Student: The target is a TonB C-terminal domain-containing protein from Alteromonadales, with this sequence: MKKISIFLIALALLGCQATSTEVEPVFTSEAIEITPDELSNYWVPKSTKVKMLKKRPTWLPKGKGEWTVLTVIDSNGYVVKKTLISSVPEGFMTQSKIDEMPNTKFIPAPSNNKRTPVKFLSTAKIVPRSEL

The starting binder is this nanobody, with both chains numbered sequentially: EVQLVESGGGVVQPGRSLRLSCAASGFTFSDYNMHWVRQAPGKGLEWIGNIFVYGVSNYNPSLKSLVTISRDDSTNTLYLQMNSLRAEDTAIYYCARSLIGSAGPASFGYLDYWGKGTLVTVSS

Predicted complex (target, then binder):
Amino acid sequence: MKKISIFLIALALLGCQATSTEVEPVFTSEAIEITPDELSNYWVPKSTKVKMLKKRPTWLPKGKGEWTVLTVIDSNGYVVKKTLISSVPEGFMTQSKIDEMPNTKFIPAPSNNKRTPVKFLSTAKIVPRSEL
Amino acid sequence: EVQLVESGGGVVQPGRSLRLSCAASGFTFSDYNMHWVRQAPGKGLEWIGNIFVYGVSNYNPSLKSLVTISRDDSTNTLYLQMNSLRAEDTAIYYCARSLIGSAGPASFGYLDYWGKGTLVTVSS
Repeated sequence: MKKISIFLIALALLGCQATSTEVEPVFTSEAIEITPDELSNYWVPKSTKVKMLKKRPTWLPKGKGEWTVLTVIDSNGYVVKKTLISSVPEGFMTQSKIDEMPNTKFIPAPSNNKRTPVKFLSTAKIVPRSEL
Repeated sequence: EVQLVESGGGVVQPGRSLRLSCAASGFTFSDYNMHWVRQAPGKGLEWIGNIFVYGVSNYNPSLKSLVTISRDDSTNTLYLQMNSLRAEDTAIYYCARSLIGSAGPASFGYLDYWGKGTLVTVSS
């Protein structure tokens, strides 16, 4: 009975294909672990547009702190996963704010003909307007 | 407060080179990815390139062969080397700081502080 109900739910979702077809992550090979300084050998930002911000974005916590995120980029250059690993102080950054943060879109670097997907840990910091 | 002060602009002849400097204060310079952006008269902002805290640079493909970005964390200074200058390089050049200081590239293209700029005029 439970298996039939789960199957019917899945069929109902497929039956709504005209309303919500999600683009699935694409991995042509297993994602390799890299360091952040290696990223430009594999993936580079698609856009060269920059934003000169007049207001602090809502997805950015107030105050001083740092956090570590695991990022996964698929074979099409999409960030398909961002996982909060740690935050200092604890609770300064949250997974929900990480999910709100806009993703950079990527294209393959010239040296990445195979479109190798990657994963990496990076640490980000926010500091007050003045540190002196 | 965060301050970014560009210098080294002026009038130069076509074909010459010019090095711009940006003095940073009020924050830990070595924690931030830094950018150069320019605005030609009557035009919008054009991104020139950036340099990450780990020293790797990326450039606007249209400018890549003409510019080099470097940083000196011991003097809190960002540099832009421009070669083979053309009249179309006439612009105000701005030094800008990334919104998020990090060793990683997660928030490319969001800039929260910039200087007043330095004017470069390329003319005979």

Tutor: Every structure and outcome here is a computed prediction, with no lab measurement behind it.

Student: Binder Ala96, at the base of CDR3, only grazes target Met52. Is predicted binding preserved in the A96D variant?

Tutor: No, it's reduced, so the starting design stays. Asp96 still just brushes Met52, and binder Tyr113 loses its hydrogen bond to target Arg129. A charge probably sits poorly beside the nonpolar methionine.

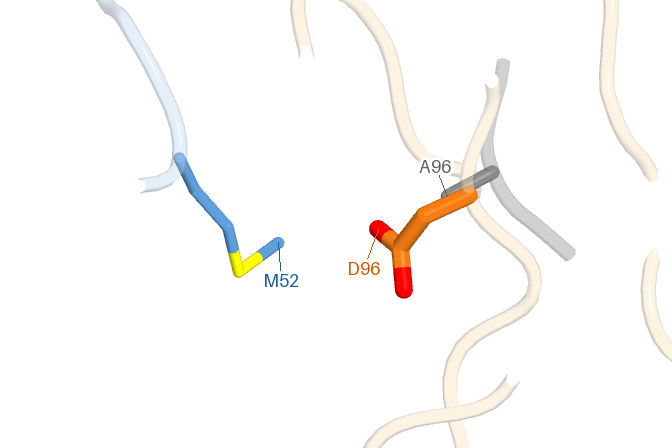
A96D beside target Met52, with the old side chain gray, the new one orange and the target blue. Dashes in these pictures mark polar contacts in a single prediction; the text follows the consensus of the predictions, so the two can differ.

Student: Phe108 in CDR3 rests against target Pro45. Does F108L raise, lower or preserve predicted binding?

Tutor: It lowers it sharply. No reliable bound arrangement emerges, so the new contacts are unknown. Aromatic rings stack well on proline, and leucine may be a poor substitute for that flat face.

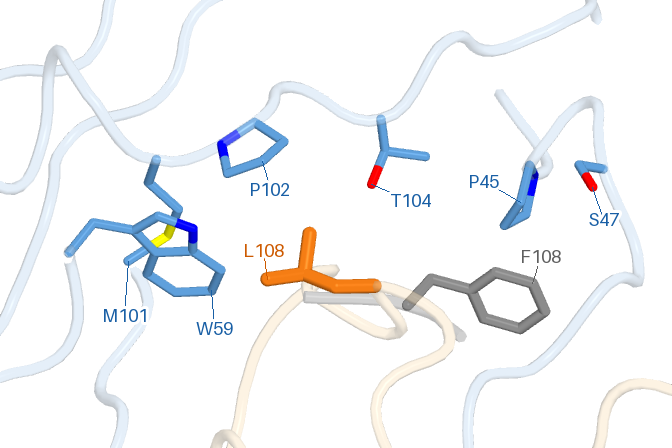
F108L with target residues including Pro45, Pro102 and Thr104.

Student: Tyr54 in CDR2 lies against target Pro36 and Asp37 and hydrogen bonds to the Pro36 backbone. Gain, loss or no change from Y54K?

Tutor: A predicted loss. Lys54 still touches Asp37 but forms no salt bridge, and it gives up Pro36 entirely. Some CDR3 contacts shift too. The ring and hydroxyl seem more useful here than a positive charge.

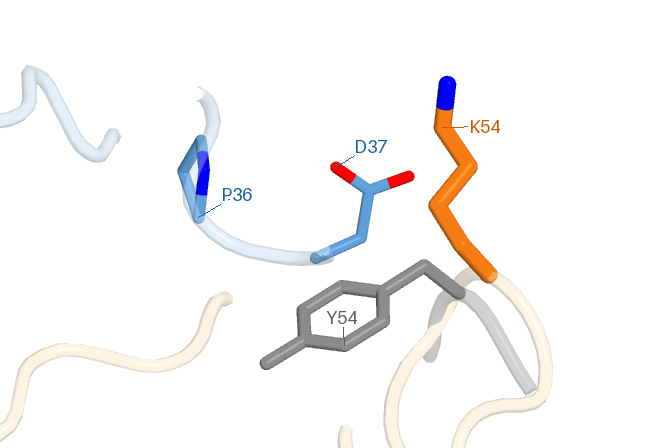
Y54K with target Pro36 and Asp37.

Student: In CDR3, Leu99 nestles among target Leu53, Pro57, Trp59 and Leu60, while Gly101 bonds backbone to backbone with target Lys125. What's the verdict on L99Y with G101R?

Tutor: Strongly detrimental in the prediction, which cannot place the binder with confidence. Tyrosine might overfill the hydrophobic patch, or arginine might be repelled by Lys125, but the two effects can't be separated.

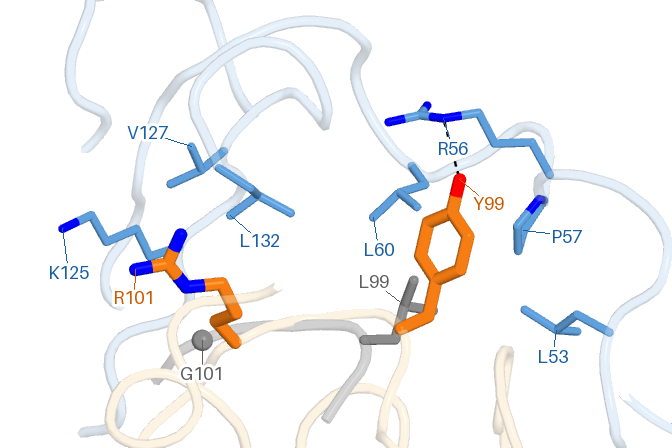
L99Y and G101R with target residues including Leu53, Pro57, Leu60 and Lys125.

Student: Further along CDR3, Gly109 and Leu111 both make backbone hydrogen bonds with target Lys51. Leu111 also pairs with the backbone of target Leu53 and covers Val50 and Met52. Is G109F with L111Y tolerated without loss of affinity?

Tutor: No, predicted affinity falls steeply, and there is no trustworthy complex to inspect. Backbone pairing needs a close approach, which either new ring could obstruct.

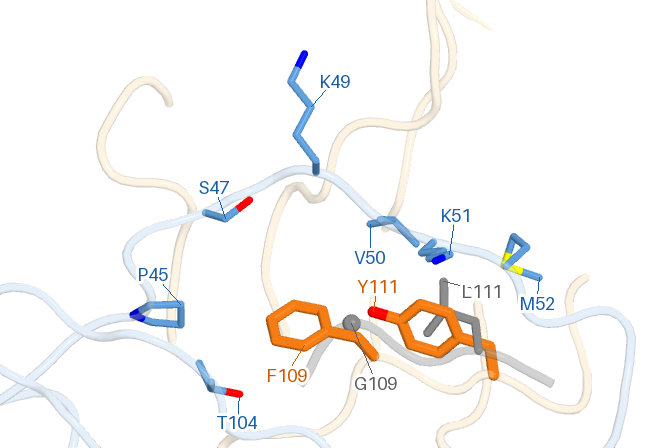
G109F and L111Y with target residues including Val50, Lys51 and Met52.

Student: Tyr113, at the end of CDR3, leans on target Arg129 and hydrogen bonds to it. Does Y113K strengthen the binder's hold?

Tutor: No, modelled binding gets much weaker, and the binder's position becomes uncertain. A tyrosine ring can lie favorably against arginine, whereas lysine brings a like charge, so lost packing and repulsion are plausible causes.

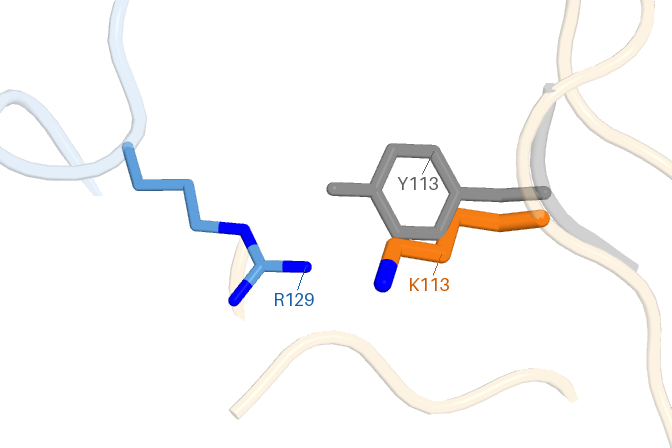
Y113K with target Arg129.

Student: Tyr110 in CDR3 touches target Lys51, Leu53, Trp59 and Pro102, and binder Tyr54 holds target Pro36 and Asp37. Is predicted binding preserved with Y54L and Y110D together?

Tutor: No, it's reduced. Leu54 hardly reaches Asp37, and Asp110 keeps only Leu53. Both sites lose aromatic packing, and either could account for the decline.

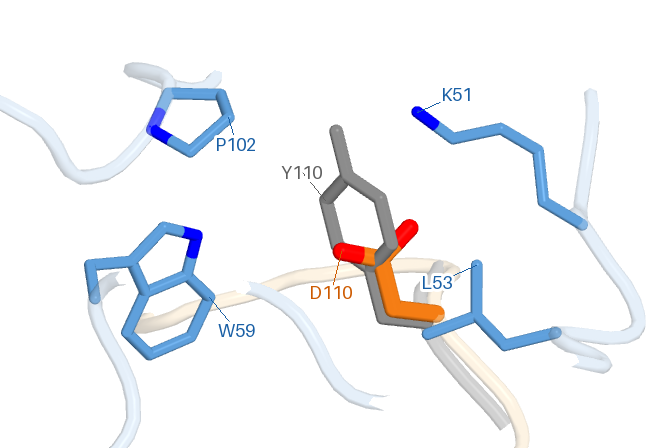
Y110D with target Lys51, Leu53, Trp59 and Pro102.

Student: Ile100 in CDR3 sits among target Leu60, Trp67, Met101 and Ala124. Does I100W raise, lower or preserve computed binding?

Tutor: It lowers it, so the start remains the best design so far. Trp100 trades Leu60 for target Trp59. Binder Val56 and Asn60 pick up contacts, while the Tyr113 bond to target Arg129 disappears. The bulky ring may nudge the binder into a poorer fit.

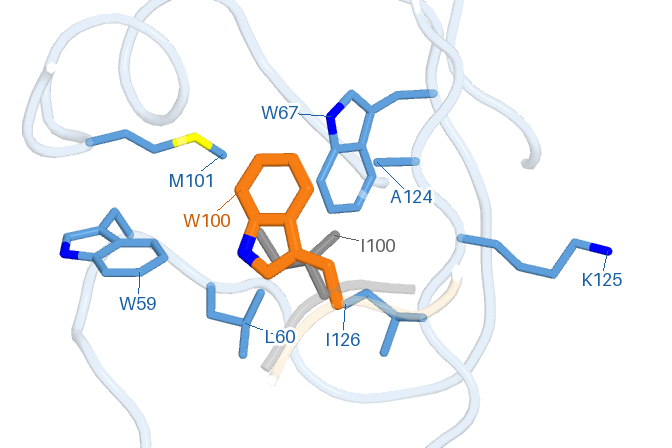
I100W with target residues including Trp59, Leu60, Trp67 and Ala124.

Student: In the middle of CDR3, Ala103 pairs with the backbone of target Thr123, and Gly104 skims target Ser122. Gain, loss or no change from A103W with G104H?

Tutor: A predicted gain, and both changes are carried forward. Trp103 gives up the backbone bond but settles against target Leu39, Phe120 and Ser122. His104 hydrogen bonds to target Trp67 and packs against it, Met101 and Ala124. Together they appear to cover surface that the small residues left bare. Binder Tyr113 again loses its hydrogen bond, which suggests that bond is dispensable.

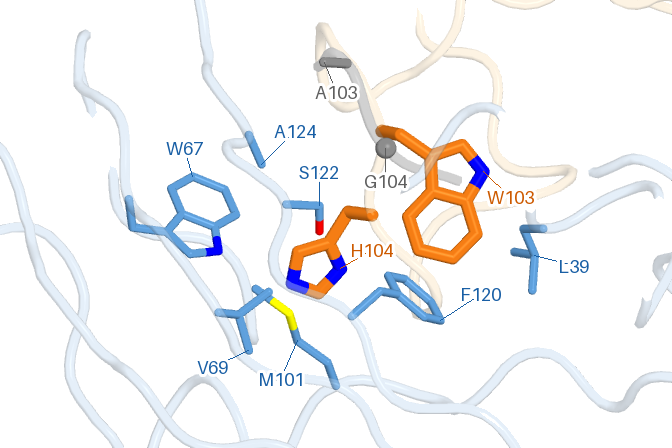
A103W and G104H with target residues including Leu39, Trp67, Met101 and Phe120.

Student: Binder His104 now holds that Trp67 patch, and binder Phe108 touches target Pro45 and Thr104. What's the verdict on H104I with F108L?

Tutor: Predicted to be highly detrimental relative to the best design so far. Neither new residue keeps a consistent contact, and binder Tyr54 stops packing against target Pro36. F108L is damaging alone in the starting design, so the share due to isoleucine is unclear.

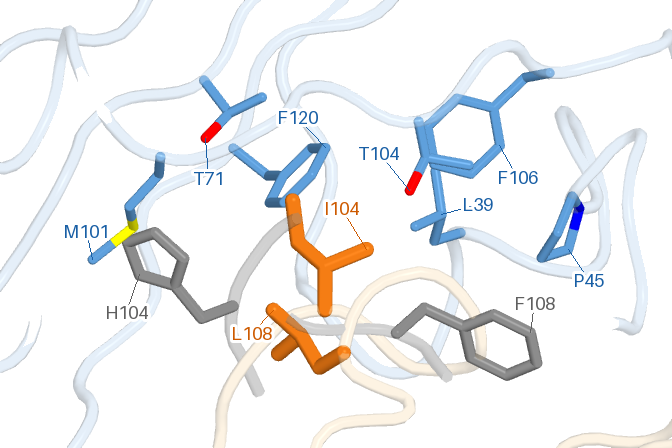
H104I and F108L with target residues including Pro45, Met101 and Thr104.

Student: H104G alone removes the binder ring that meets target Trp67, Met101 and Ala124, while keeping binder Trp103. Is it tolerated without loss of affinity?

Tutor: No, much of the expected affinity is lost. Gly104 merely brushes target Ser122, and binder Tyr110 loses target Pro102. Binder Ser102 gains hydrogen bonds to the backbone of target Thr123 and Ala124, but these don't compensate. This isolates His104 as important, probably because it both fills space and makes a hydrogen bond.

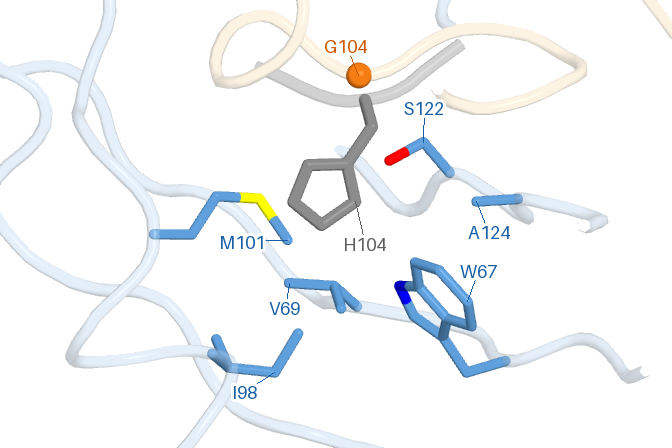
H104G with target residues including Trp67, Met101, Ser122 and Ala124.

Student: Binder Trp103 lies on target Leu39, Phe120 and Ser122. Does W103F strengthen the hold?

Tutor: Yes, it strengthens predicted binding, and this becomes the best design so far. Phe103 keeps Leu39 and Phe120, while its backbone hydrogen bonds to Ser122 and pairs again with target Thr123. The smaller ring seems to allow both the packing seen with tryptophan and the backbone pairing seen with alanine.

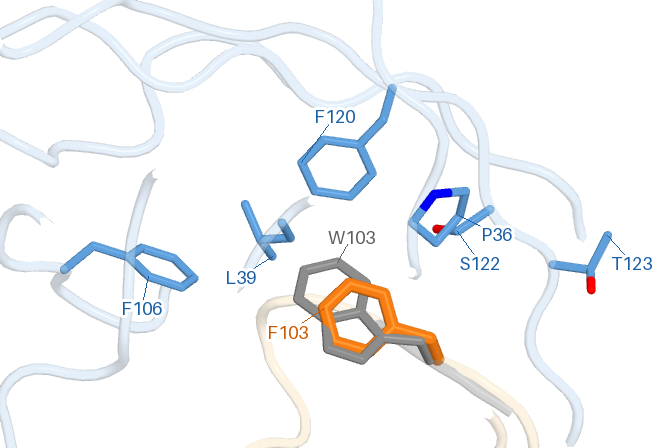
W103F with target residues including Leu39, Phe120, Ser122 and Thr123.

Student: In this design, binder Ile100 contacts target Leu60, Trp67 and Ala124. Is predicted binding preserved in the I100E variant?

Tutor: No, it's greatly reduced. Glu100 makes only glancing contact with Leu60. Binder Gly101 loses its bond to target Lys125, and binder Phe103 leaves target Leu39. Burying a carboxylate among nonpolar groups is costly, which likely unsettles this stretch of the loop.

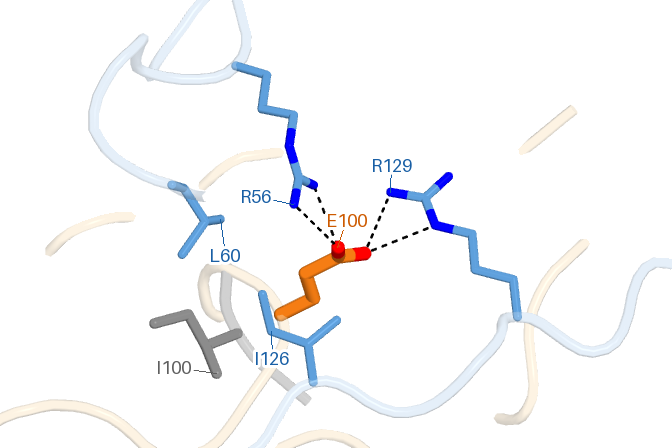
I100E, with the old binder laid onto the new pose, near target Arg56, Leu60, Ile126 and Arg129.

Student: Binder Leu111 covers target Val50 and Met52 and pairs with the Lys51 and Leu53 backbone. Does L111F raise, lower or preserve modelled binding?

Tutor: It lowers it by a wide margin. Phe111 keeps all the same partners, although binder Phe103 loses its backbone bond to target Thr123. The local contacts don't explain so large a drop.

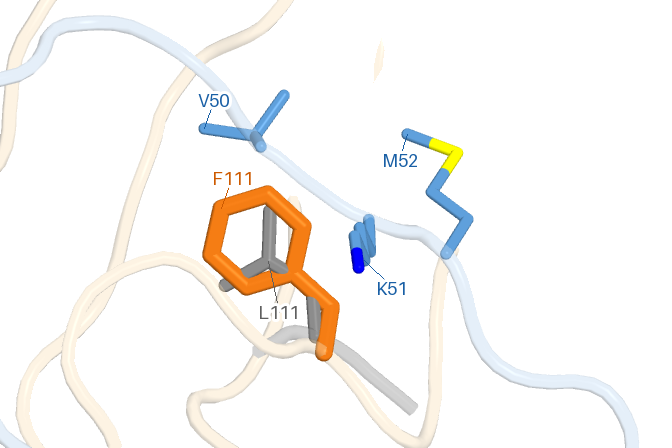
L111F with target Val50, Lys51 and Met52.

Student: Tyr32 in CDR1 now only grazes target Val127, while binder Phe103 engages target Leu39, Phe120, Ser122 and Thr123. Gain, loss or no change from Y32N with F103Y?

Tutor: A large predicted loss. Asn32 finds no stable partner, Tyr103 only skims Leu39 and Ser122, and binder Ile100 loses target Leu60. The added hydroxyl may not fit the nonpolar site, but Y32N could also contribute.

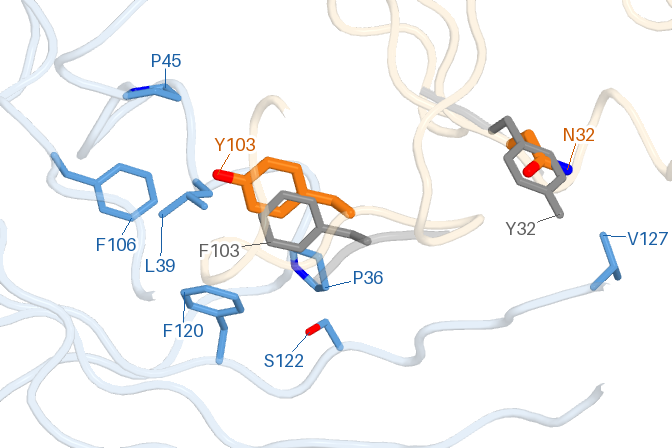
Y32N and F103Y with target residues including Leu39, Phe120, Ser122 and Val127.

Student: Binder Gly101 meets target Lys125 through a backbone hydrogen bond. What's the verdict on G101N?

Tutor: Very detrimental to predicted binding. Asn101 keeps the bond and adds packing against Lys125, but binder Phe103 loses its pairing with target Thr123, and binder His104 no longer packs against target Trp67. Glycine may permit a loop shape that seats those neighbors.

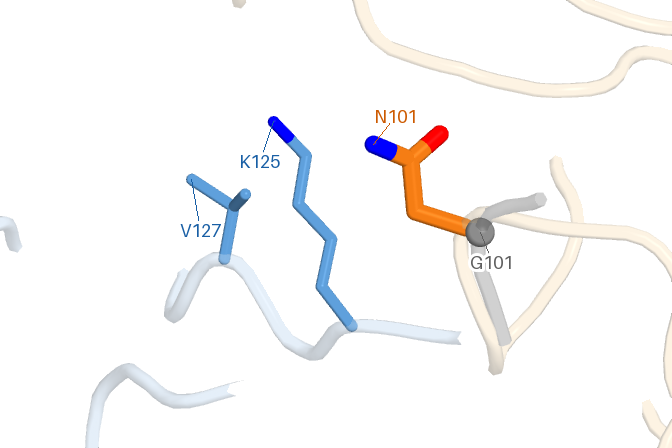
G101N with target Lys125 and Val127.

Student: Which design is best overall?

Tutor: The one carrying A103F and G104H. It has a confidently modelled interface and is predicted to bind far better than the start: EVQLVESGGGVVQPGRSLRLSCAASGFTFSDYNMHWVRQAPGKGLEWIGNIFVYGVSNYNPSLKSLVTISRDDSTNTLYLQMNSLRAEDTAIYYCARSLIGSFHPASFGYLDYWGKGTLVTVSS

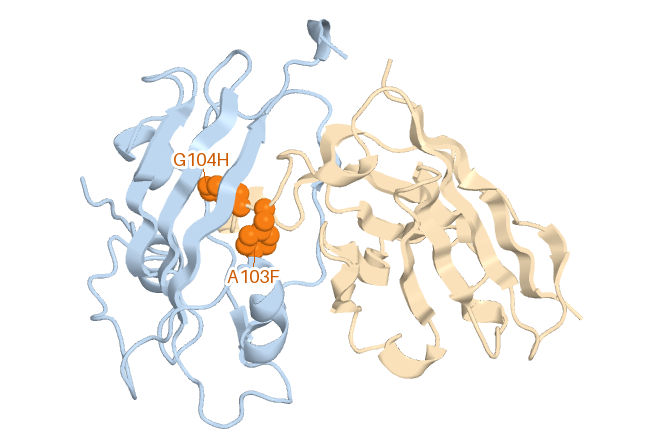
The whole final complex, with the target pale blue, the binder pale orange and the A103F and G104H side chains as orange spheres.

Student: So what does this target want from a binder?

Tutor: The predictions favor a CDR3 that pairs with two target strands and covers the hydrophobic surface around them. Binder Gly101 and Phe103 bond to the backbone of target Lys125 and Thr123, while binder Gly109 and Leu111 pair along target Lys51 to Leu53.

Among binder side chains, they favor phenylalanine at 103 against target Leu39 and Phe120, histidine at 104 against target Trp67, and glycine at 101. Binder positions 100 and 111 do best with the medium-sized aliphatic isoleucine and leucine, and aromatic rings are preferred at Tyr54, Phe108 and Tyr113. Binder Leu99, Gly109 and Tyr110 also look worth keeping, though the evidence comes only from paired changes.

The predictions disfavor the charges tried at binder positions 54, 96, 100 and 113, and bulky rings at 100 and 111. Added size pays off at 103 and 104, where small residues leave target surface uncovered, and it seems to pay most when the backbone pairing stays intact.